# Redesigning a minibinder for an MpsC domain protein

The target is the Na+-translocating membrane potential-generating system MpsC domain-containing protein from a Bacillota bacterium.

Target sequence: MKFGVMEGRSMYQREIGHIIVQILKSATGKGPSFVRVSLSENILIVDIKGALTAMERTLLKDSIGNLGLIRIIRKKIMESAMNEFVNQLQEVTHIADLNVNRCNIEIDYENDRLIMIFICNQFLPE

Starting binder, 75 residues: MIEVKVIISGDIIVVYLIMPGDKPSEIADEVVKKLKKKLPKRKKAFIIITDSESNKFSDEDLILIFKAVEEKLKS

Backbone model:
């Protein structure tokens, strides 16, 4: 599996993108083709393309009603990996008490796109 | 009174709502529908995030949200 193009303005954004790619690949077996990380205050926006698995695409092609189920599954995957994600965020940012208060996941099925929003307990660098 | 933060990244619009105290709120679907009505034809990903597990919003809250989104879209 090859990684897609990483897009970010700073070294932290690029490293966060790599962390997300690793988590998704480990949890789903599929690494995304494109990851863009945006930072604003305490909010981290991760825009991911090519992350939907063949199973997810098949379920959504069959019925758009399955979108809610897939969103729930993806949220639970990230929740189960949250301690790992936070630990790596702390390493990258050098902020030892950095934490994630909330994770929201949205799926843009038409564009094979996954959007993750992380609300942190404090401002992120840059 | 709620605090509204709006972040735009490409075609993604994030509306983060900071709610004071315990407020009953209605499901955010109405907010999303009303916001989609005011947006350009291009598809945008709306993500509404609140500190509360409840997503009920008063008419006053909705007005503040719309104003914040409109201001951000103008800049």

All structures and binding effects described here are computed predictions, and none has been measured in an experiment.

## Step 1: I7→G, Y16→N, D61→S

Do these binder mutations leave binding unchanged? Yes, predicted binding is about the same, so the starting design remains the incumbent, the design to beat.

On the binder's first strand, I7 rests against target S40, I43 and I45, which glycine hardly reaches. On its second strand, N16 keeps the tyrosine's contacts with target I43 and I119. Position 61, in the second helix, has no lasting contact. Binder S9 loses a backbone hydrogen bond to target R36, but binder V6 gains one to target S40, and binder S9 and V14 gain packing. These exchanges may roughly cancel.

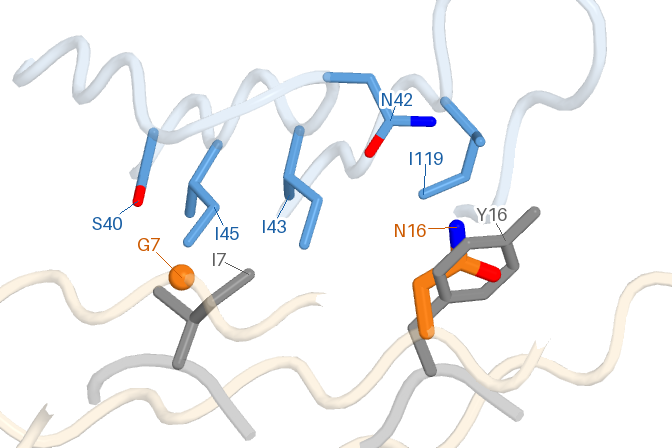
Y16→N and I7→G beside target S40, N42, I43, I45 and I119, with old side chains gray, new ones orange and target residues blue. These views use one predicted model apiece and draw its polar contacts as dashes; some don't hold up in repeat predictions, and the text doesn't count them.

## Step 2: K5→R, I7→G, A45→I

Is this combination likely to harm binding? No, it is predicted to help, and it becomes the incumbent.

On the first strand, R5 gives up lysine's salt bridge to target E41, but lies against target E41, N42 and F123 and hydrogen-bonds to N42. On the third strand, the binder's new isoleucine meets target I115, which alanine only grazed. Glycine 7 comes with the same backbone exchange as in step 1. The added packing at binder positions 5 and 45 may make the difference, though neither is tested alone.

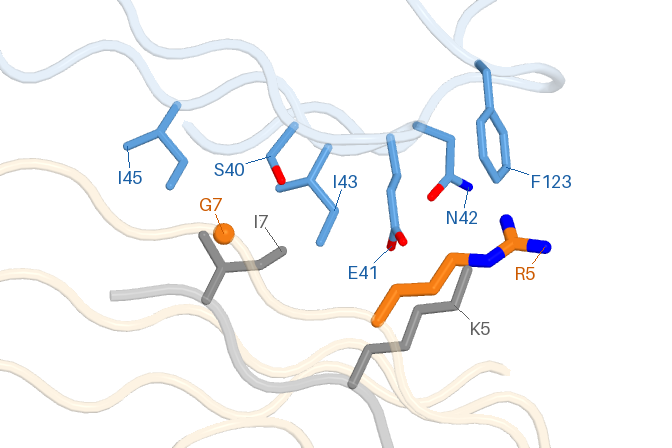
K5→R and I7→G beside target S40, E41, N42, I43, I45 and F123.

## Step 3: I12→V, I49→Y, T50→S

What would you expect these mutations to do to binding, if anything? Probably nothing: the prediction hardly moves, and the incumbent stays.

Valine at second-strand position 12 keeps target I115 and exchanges target D47 for I45. On the third strand, Y49 loses isoleucine's packing against target N104, I117 and I119 but makes a backbone hydrogen bond to target R102, as position 50 still does. Binder K44 also reaches target D108, so gains may offset losses.

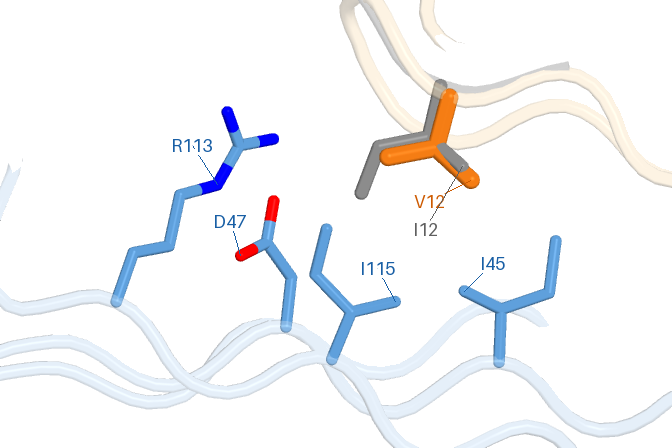
I12→V beside target I45, D47, R113 and I115.

## Step 4: Y16→N, K43→Y, F46→Y

Does this trio leave binding unchanged? No, predicted binding rises sharply, and all three mutations are carried forward.

Binder F46 had no steady contact, whereas Y46 lies across target E106, I115 and I117. A ring with a polar tip plausibly suits this greasy patch with its charged edge. Binder N16 hydrogen-bonds to target N42, while binder R5 loses its own bond there. Loop position 43 stays off the interface.

Elsewhere, binder I48 reaches target N104, and binder K72 forms a salt bridge with target E41. Y46 is a tempting explanation, but the gain belongs to the whole set.

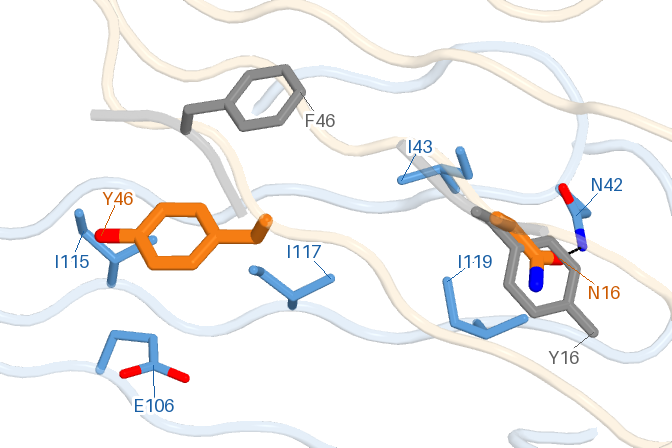
Y16→N and F46→Y beside target N42, I43, E106, I115, I117 and I119.

## Step 5: I8→V, K34→E, F66→I

Are these mutations likely to hurt? No, modelled binding improves, giving a new incumbent.

First-strand position 8 keeps its backbone hydrogen bond to target S38. Positions 34 and 66, one in each binder helix, have no lasting target contact before or after. The contacts do not explain this gain.

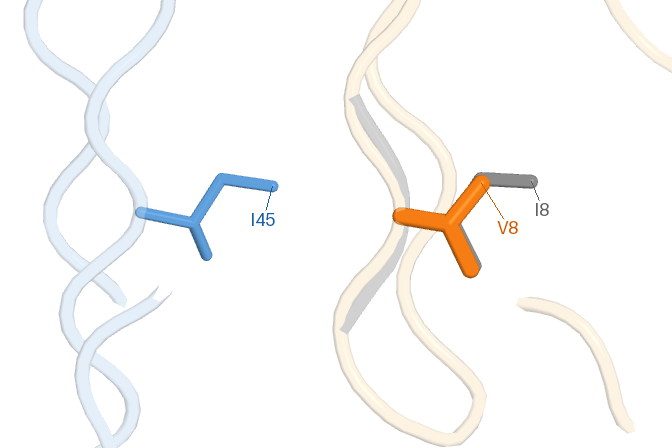
I8→V near target I45.

## Step 6: V4→I, R5→H

What should this pair do to binding strength? Probably increase it, according to the prediction, and both mutations are kept.

Position 4 on the first strand only brushes target E41 with either side chain. H5 keeps arginine's packing against target E41, N42 and F123, but replaces the salt bridge to E41 with a hydrogen bond. A compact polar ring may fit here better than a long, flexible chain, although I4 could also contribute.

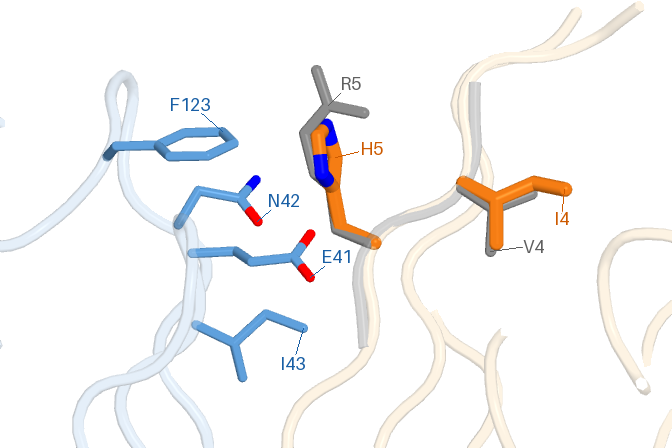
R5→H and V4→I beside target E41, N42, I43 and F123.

## Step 7: H5→R, M19→V

Does binding stay the same with these two? No, predicted binding falls steeply, and the incumbent stands.

Arginine adds contact with target I43 but loses histidine's hydrogen bond to target E41, with no salt bridge in return. That fits a preference for histidine. However, position 19 on the second strand, which has no steady target contact, might matter through the binder's own fold.

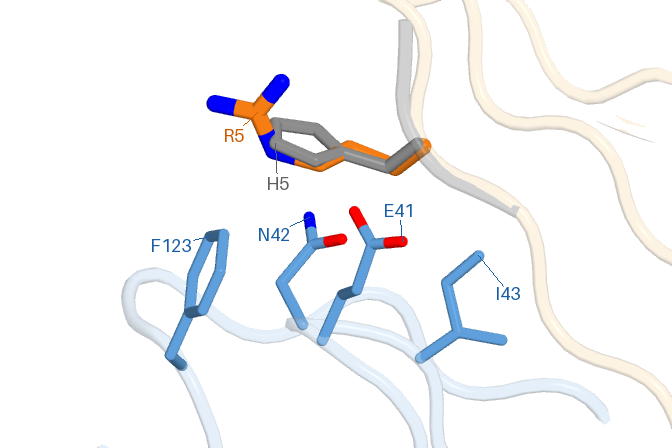
H5→R beside target E41, N42, I43 and F123.

## Step 8: D11→E, V14→M

Are these swaps likely to be harmful? Yes, they are predicted to weaken binding greatly, and both are dropped.

In a binder loop, D11 forms a salt bridge with target R113 despite lying near the like-charged target D47. The longer glutamate holds no steady contact. On the second strand, V14 touches target I43, I45 and I117, while methionine misses I45. Hydrogen bonds from binder V8 and N16 also disappear, though binder S9 gains one to target S38. Preserving charge or greasiness seems insufficient when the shape changes.

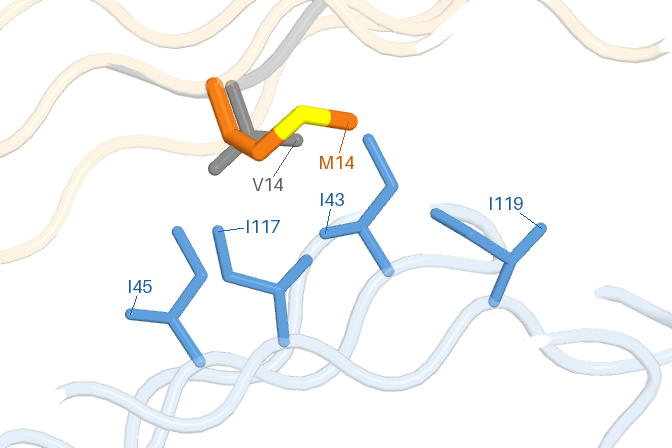
V14→M beside target I43, I45, I117 and I119.

## Step 9: N16→D, K44→R

What would you expect from this pair? Probably much weaker binding, says the prediction, so the incumbent stays.

D16 keeps asparagine's hydrogen bond to target N42 and its packing. On the third strand, R44 keeps lysine's salt bridge to target D108, but also comes close to the positive target R113. Repulsion there is one possible cost, and placing aspartate's charge against target I43 and I119 is another. This step cannot separate them.

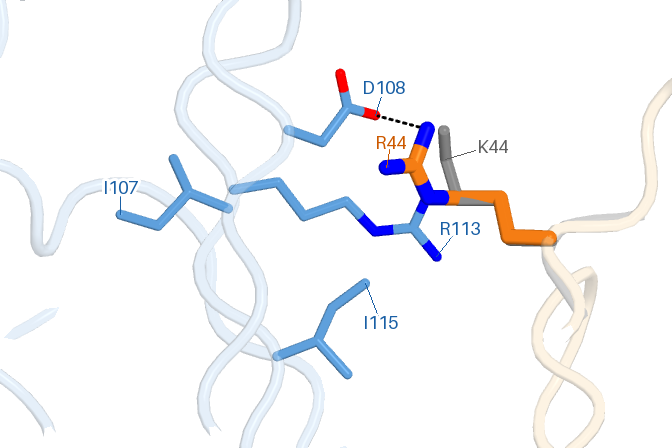
K44→R beside target I107, D108, R113 and I115.

## Step 10: H5→R, G21→S, I63→E

Do these mutations leave binding as it is? No, computed binding goes down, and they are discarded.

This time R5 does form a salt bridge with target E41, in place of histidine's hydrogen bond. Binder positions 21, in a loop, and 63, in the second helix, stay off the interface. The histidine design again comes out ahead, though every such comparison includes other mutations.

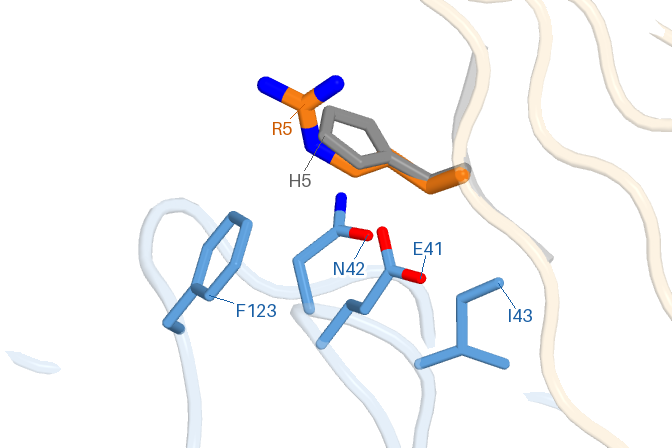
H5→R with target E41, N42, I43 and F123.

## Step 11: G21→S, I47→V, S75→E

Is this set likely to harm binding? Yes, predicted binding weakens, and the incumbent holds.

None of these binder positions has a steady target contact before or after, so the contacts offer no explanation. Positions 21 and 75 lie in loops. Third-strand I47 touched target E106, I115 and I117 in the starting design, but binder Y46 now covers that patch, suggesting that the strand has shifted.

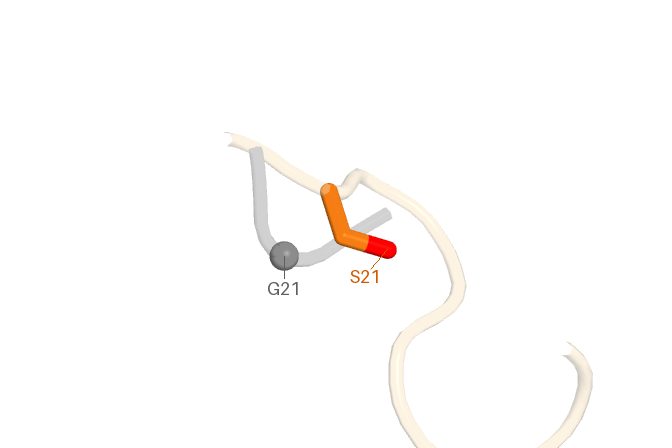
G21→S, with no target residue near enough to draw.

## Step 12: N16→E, Y46→H

What, if anything, should these mutations do to binding? Probably very little: the prediction is about level, and the incumbent is retained.

E16 keeps the hydrogen bond to target N42 and the contact with I119, but leaves I43. H46 still covers target E106 and I117, though not I115. Binder H5 moves its hydrogen bond from target E41 to N42, and binder K44 loses packing against target D108. In this pairing, at least, a negative charge at 16 and a smaller ring at 46 appear tolerable.

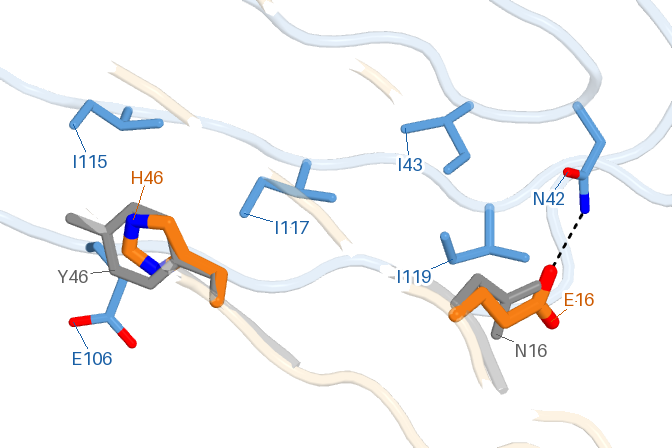
N16→E and Y46→H beside target N42, I43, E106, I115, I117 and I119.

## Step 13: G7→E, K44→E, Y46→H

Is binding unchanged by these three? No, it is predicted to drop sharply, and none is kept.

The binder cannot be placed reliably on the target, so only the old contacts offer clues. Glutamate at 7 would bring a charge toward the greasy target I43 and I45. At 44, it would turn attraction to target D108 into repulsion. Both seem likelier causes than H46, which was tolerated in step 12.

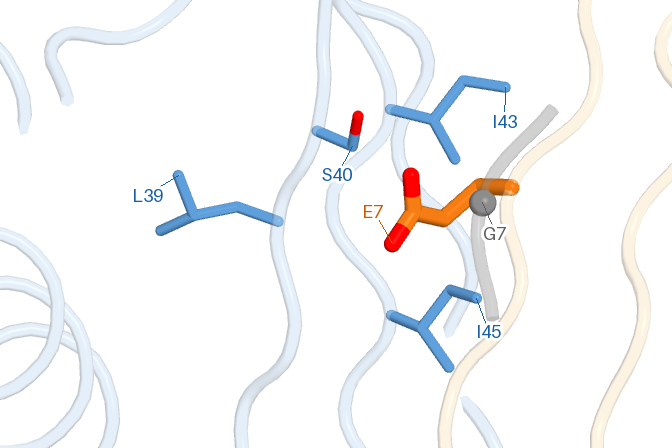
G7→E with target L39, S40, I43 and I45.

## Step 14: I4→N, V14→M, I48→T

Are these mutations likely to damage binding? Yes, modelled binding is weaker, and the incumbent remains.

Binder position 4 still only grazes target E41, and M14 again misses target I45. On the third strand, I48 spans target R102, N104, I117 and I119. The smaller, polar threonine gains a hydrogen bond to R102 but lets go of N104 and I117. Binder Y46 also loses target I115. Thinner coverage of the target's isoleucines is a plausible cause.

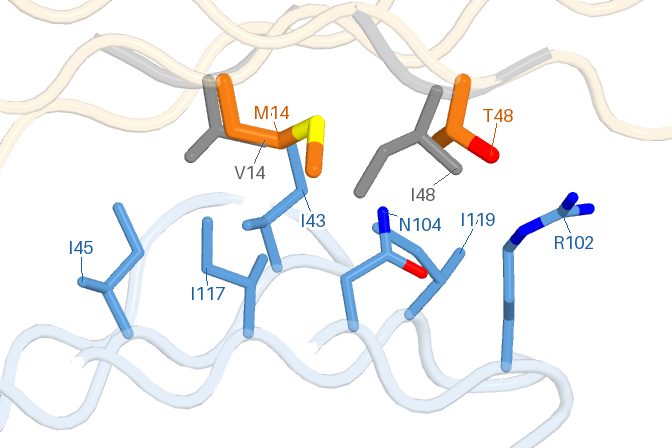
I48→T and V14→M beside target I43, I45, R102, N104, I117 and I119.

## Step 15: H5→Q, I12→V, Y46→P

How would you expect binding to respond here? It probably weakens a great deal, by the prediction, and the set is dropped.

Q5 hydrogen-bonds to target N42 but lacks histidine's packing and its bond to target E41. Binder I12 touched target I45, D47, R113 and I115, and valine keeps only I115. P46 loses all of tyrosine's contacts. Proline also lacks a backbone NH and tends to disrupt strands, which may help explain why hydrogen bonds from binder V8, N16 and I49 vanish too.

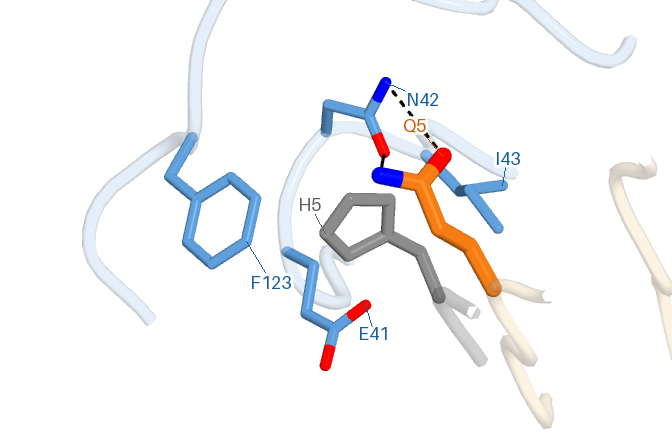
H5→Q beside target E41, N42, I43 and F123.

## Step 16: V6→T, S9→G, D11→G

Does this combination leave binding unchanged? No, predicted binding is far weaker, and the incumbent stays.

On the first strand, T6 adds hydrogen bonds to target E41, but binder H5 loses its hold on that residue. G9 barely reaches target I45, where serine had packed, and G11 gives up the salt bridge to target R113. Binder V8 loses its backbone bond to target S38. Two added glycines may also make this turn too flexible.

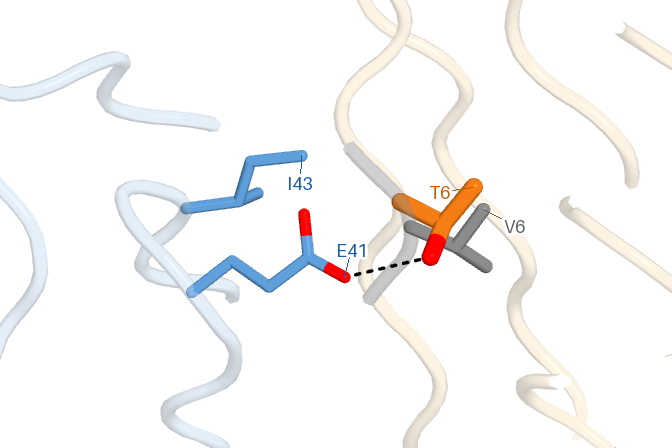
V6→T beside target E41 and I43.

## Step 17: G7→I, N16→Y, Y46→K

Is this trio likely to be harmful? Yes, computed binding falls a long way, and it is not adopted.

The binder docks differently. Position 7 moves from near target S40, I43 and I45 to N104, E106 and I117. Y16 lands on target I45, D47 and I115, away from N42. K46 leaves the tyrosine's patch for target I43 and a salt bridge with E41. Since I7 and Y16 were both in the starting binder, lysine is a natural suspect, but its effect is not isolated.

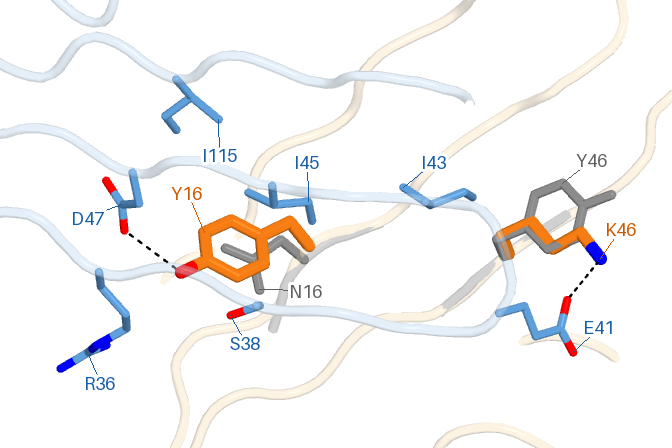
N16→Y and Y46→K, with the old binder laid onto the new pose, near target E41, I43, I45, D47 and I115.

## What this target wants from a binder

The best design is the incumbent from step 6, which combines the mutations of steps 2, 4, 5 and 6. It is predicted to bind far better than the start, with a confidently modelled interface.

Final binder: MIEIHVGVSGDIIVVNLIMPGDKPSEIADEVVKELKKKLPKRYKIYIIITDSESNKFSDEDLILIIKAVEEKLKS

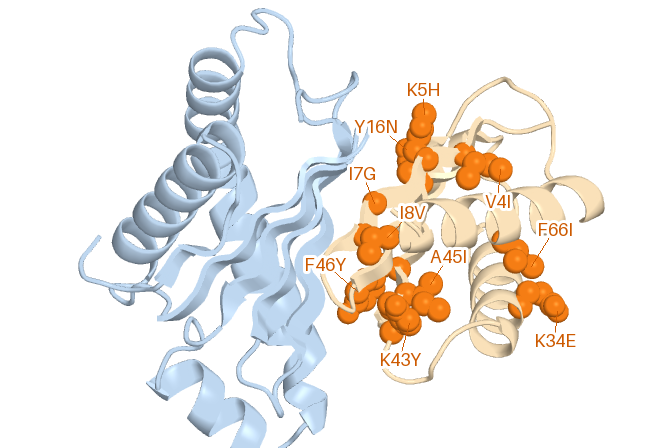
The final complex, with the target pale blue, the binder pale orange and side chains that differ from the start as orange spheres.

The predictions favor binder strands that cover the target's isoleucine patch of I43, I45, I115, I117 and I119. Branched hydrophobic side chains at binder I12, V14 and I48 do much of this, along with a ring at 46, either tyrosine or possibly histidine. Backbone hydrogen bonds from binder V6, V8 and I49 to target S40, S38 and R102 hold the edges, and glycine at 7 may allow a close approach.

Around that patch, they favor matched polar partners. Binder H5 and K72 engage target E41, binder N16 meets target N42, binder D11 pairs with target R113, and binder K44 with target D108.

The predictions disfavor designs with methionine at 14, threonine at 48, proline or lysine at 46, glutamate at 7, glycine at 9, or replacements for H5, D11 or K44. Each was tried only alongside other mutations, so these are cautions drawn from combinations. Overall, the favored binder keeps the isoleucines covered, the backbone bonds intact and the surrounding charges paired.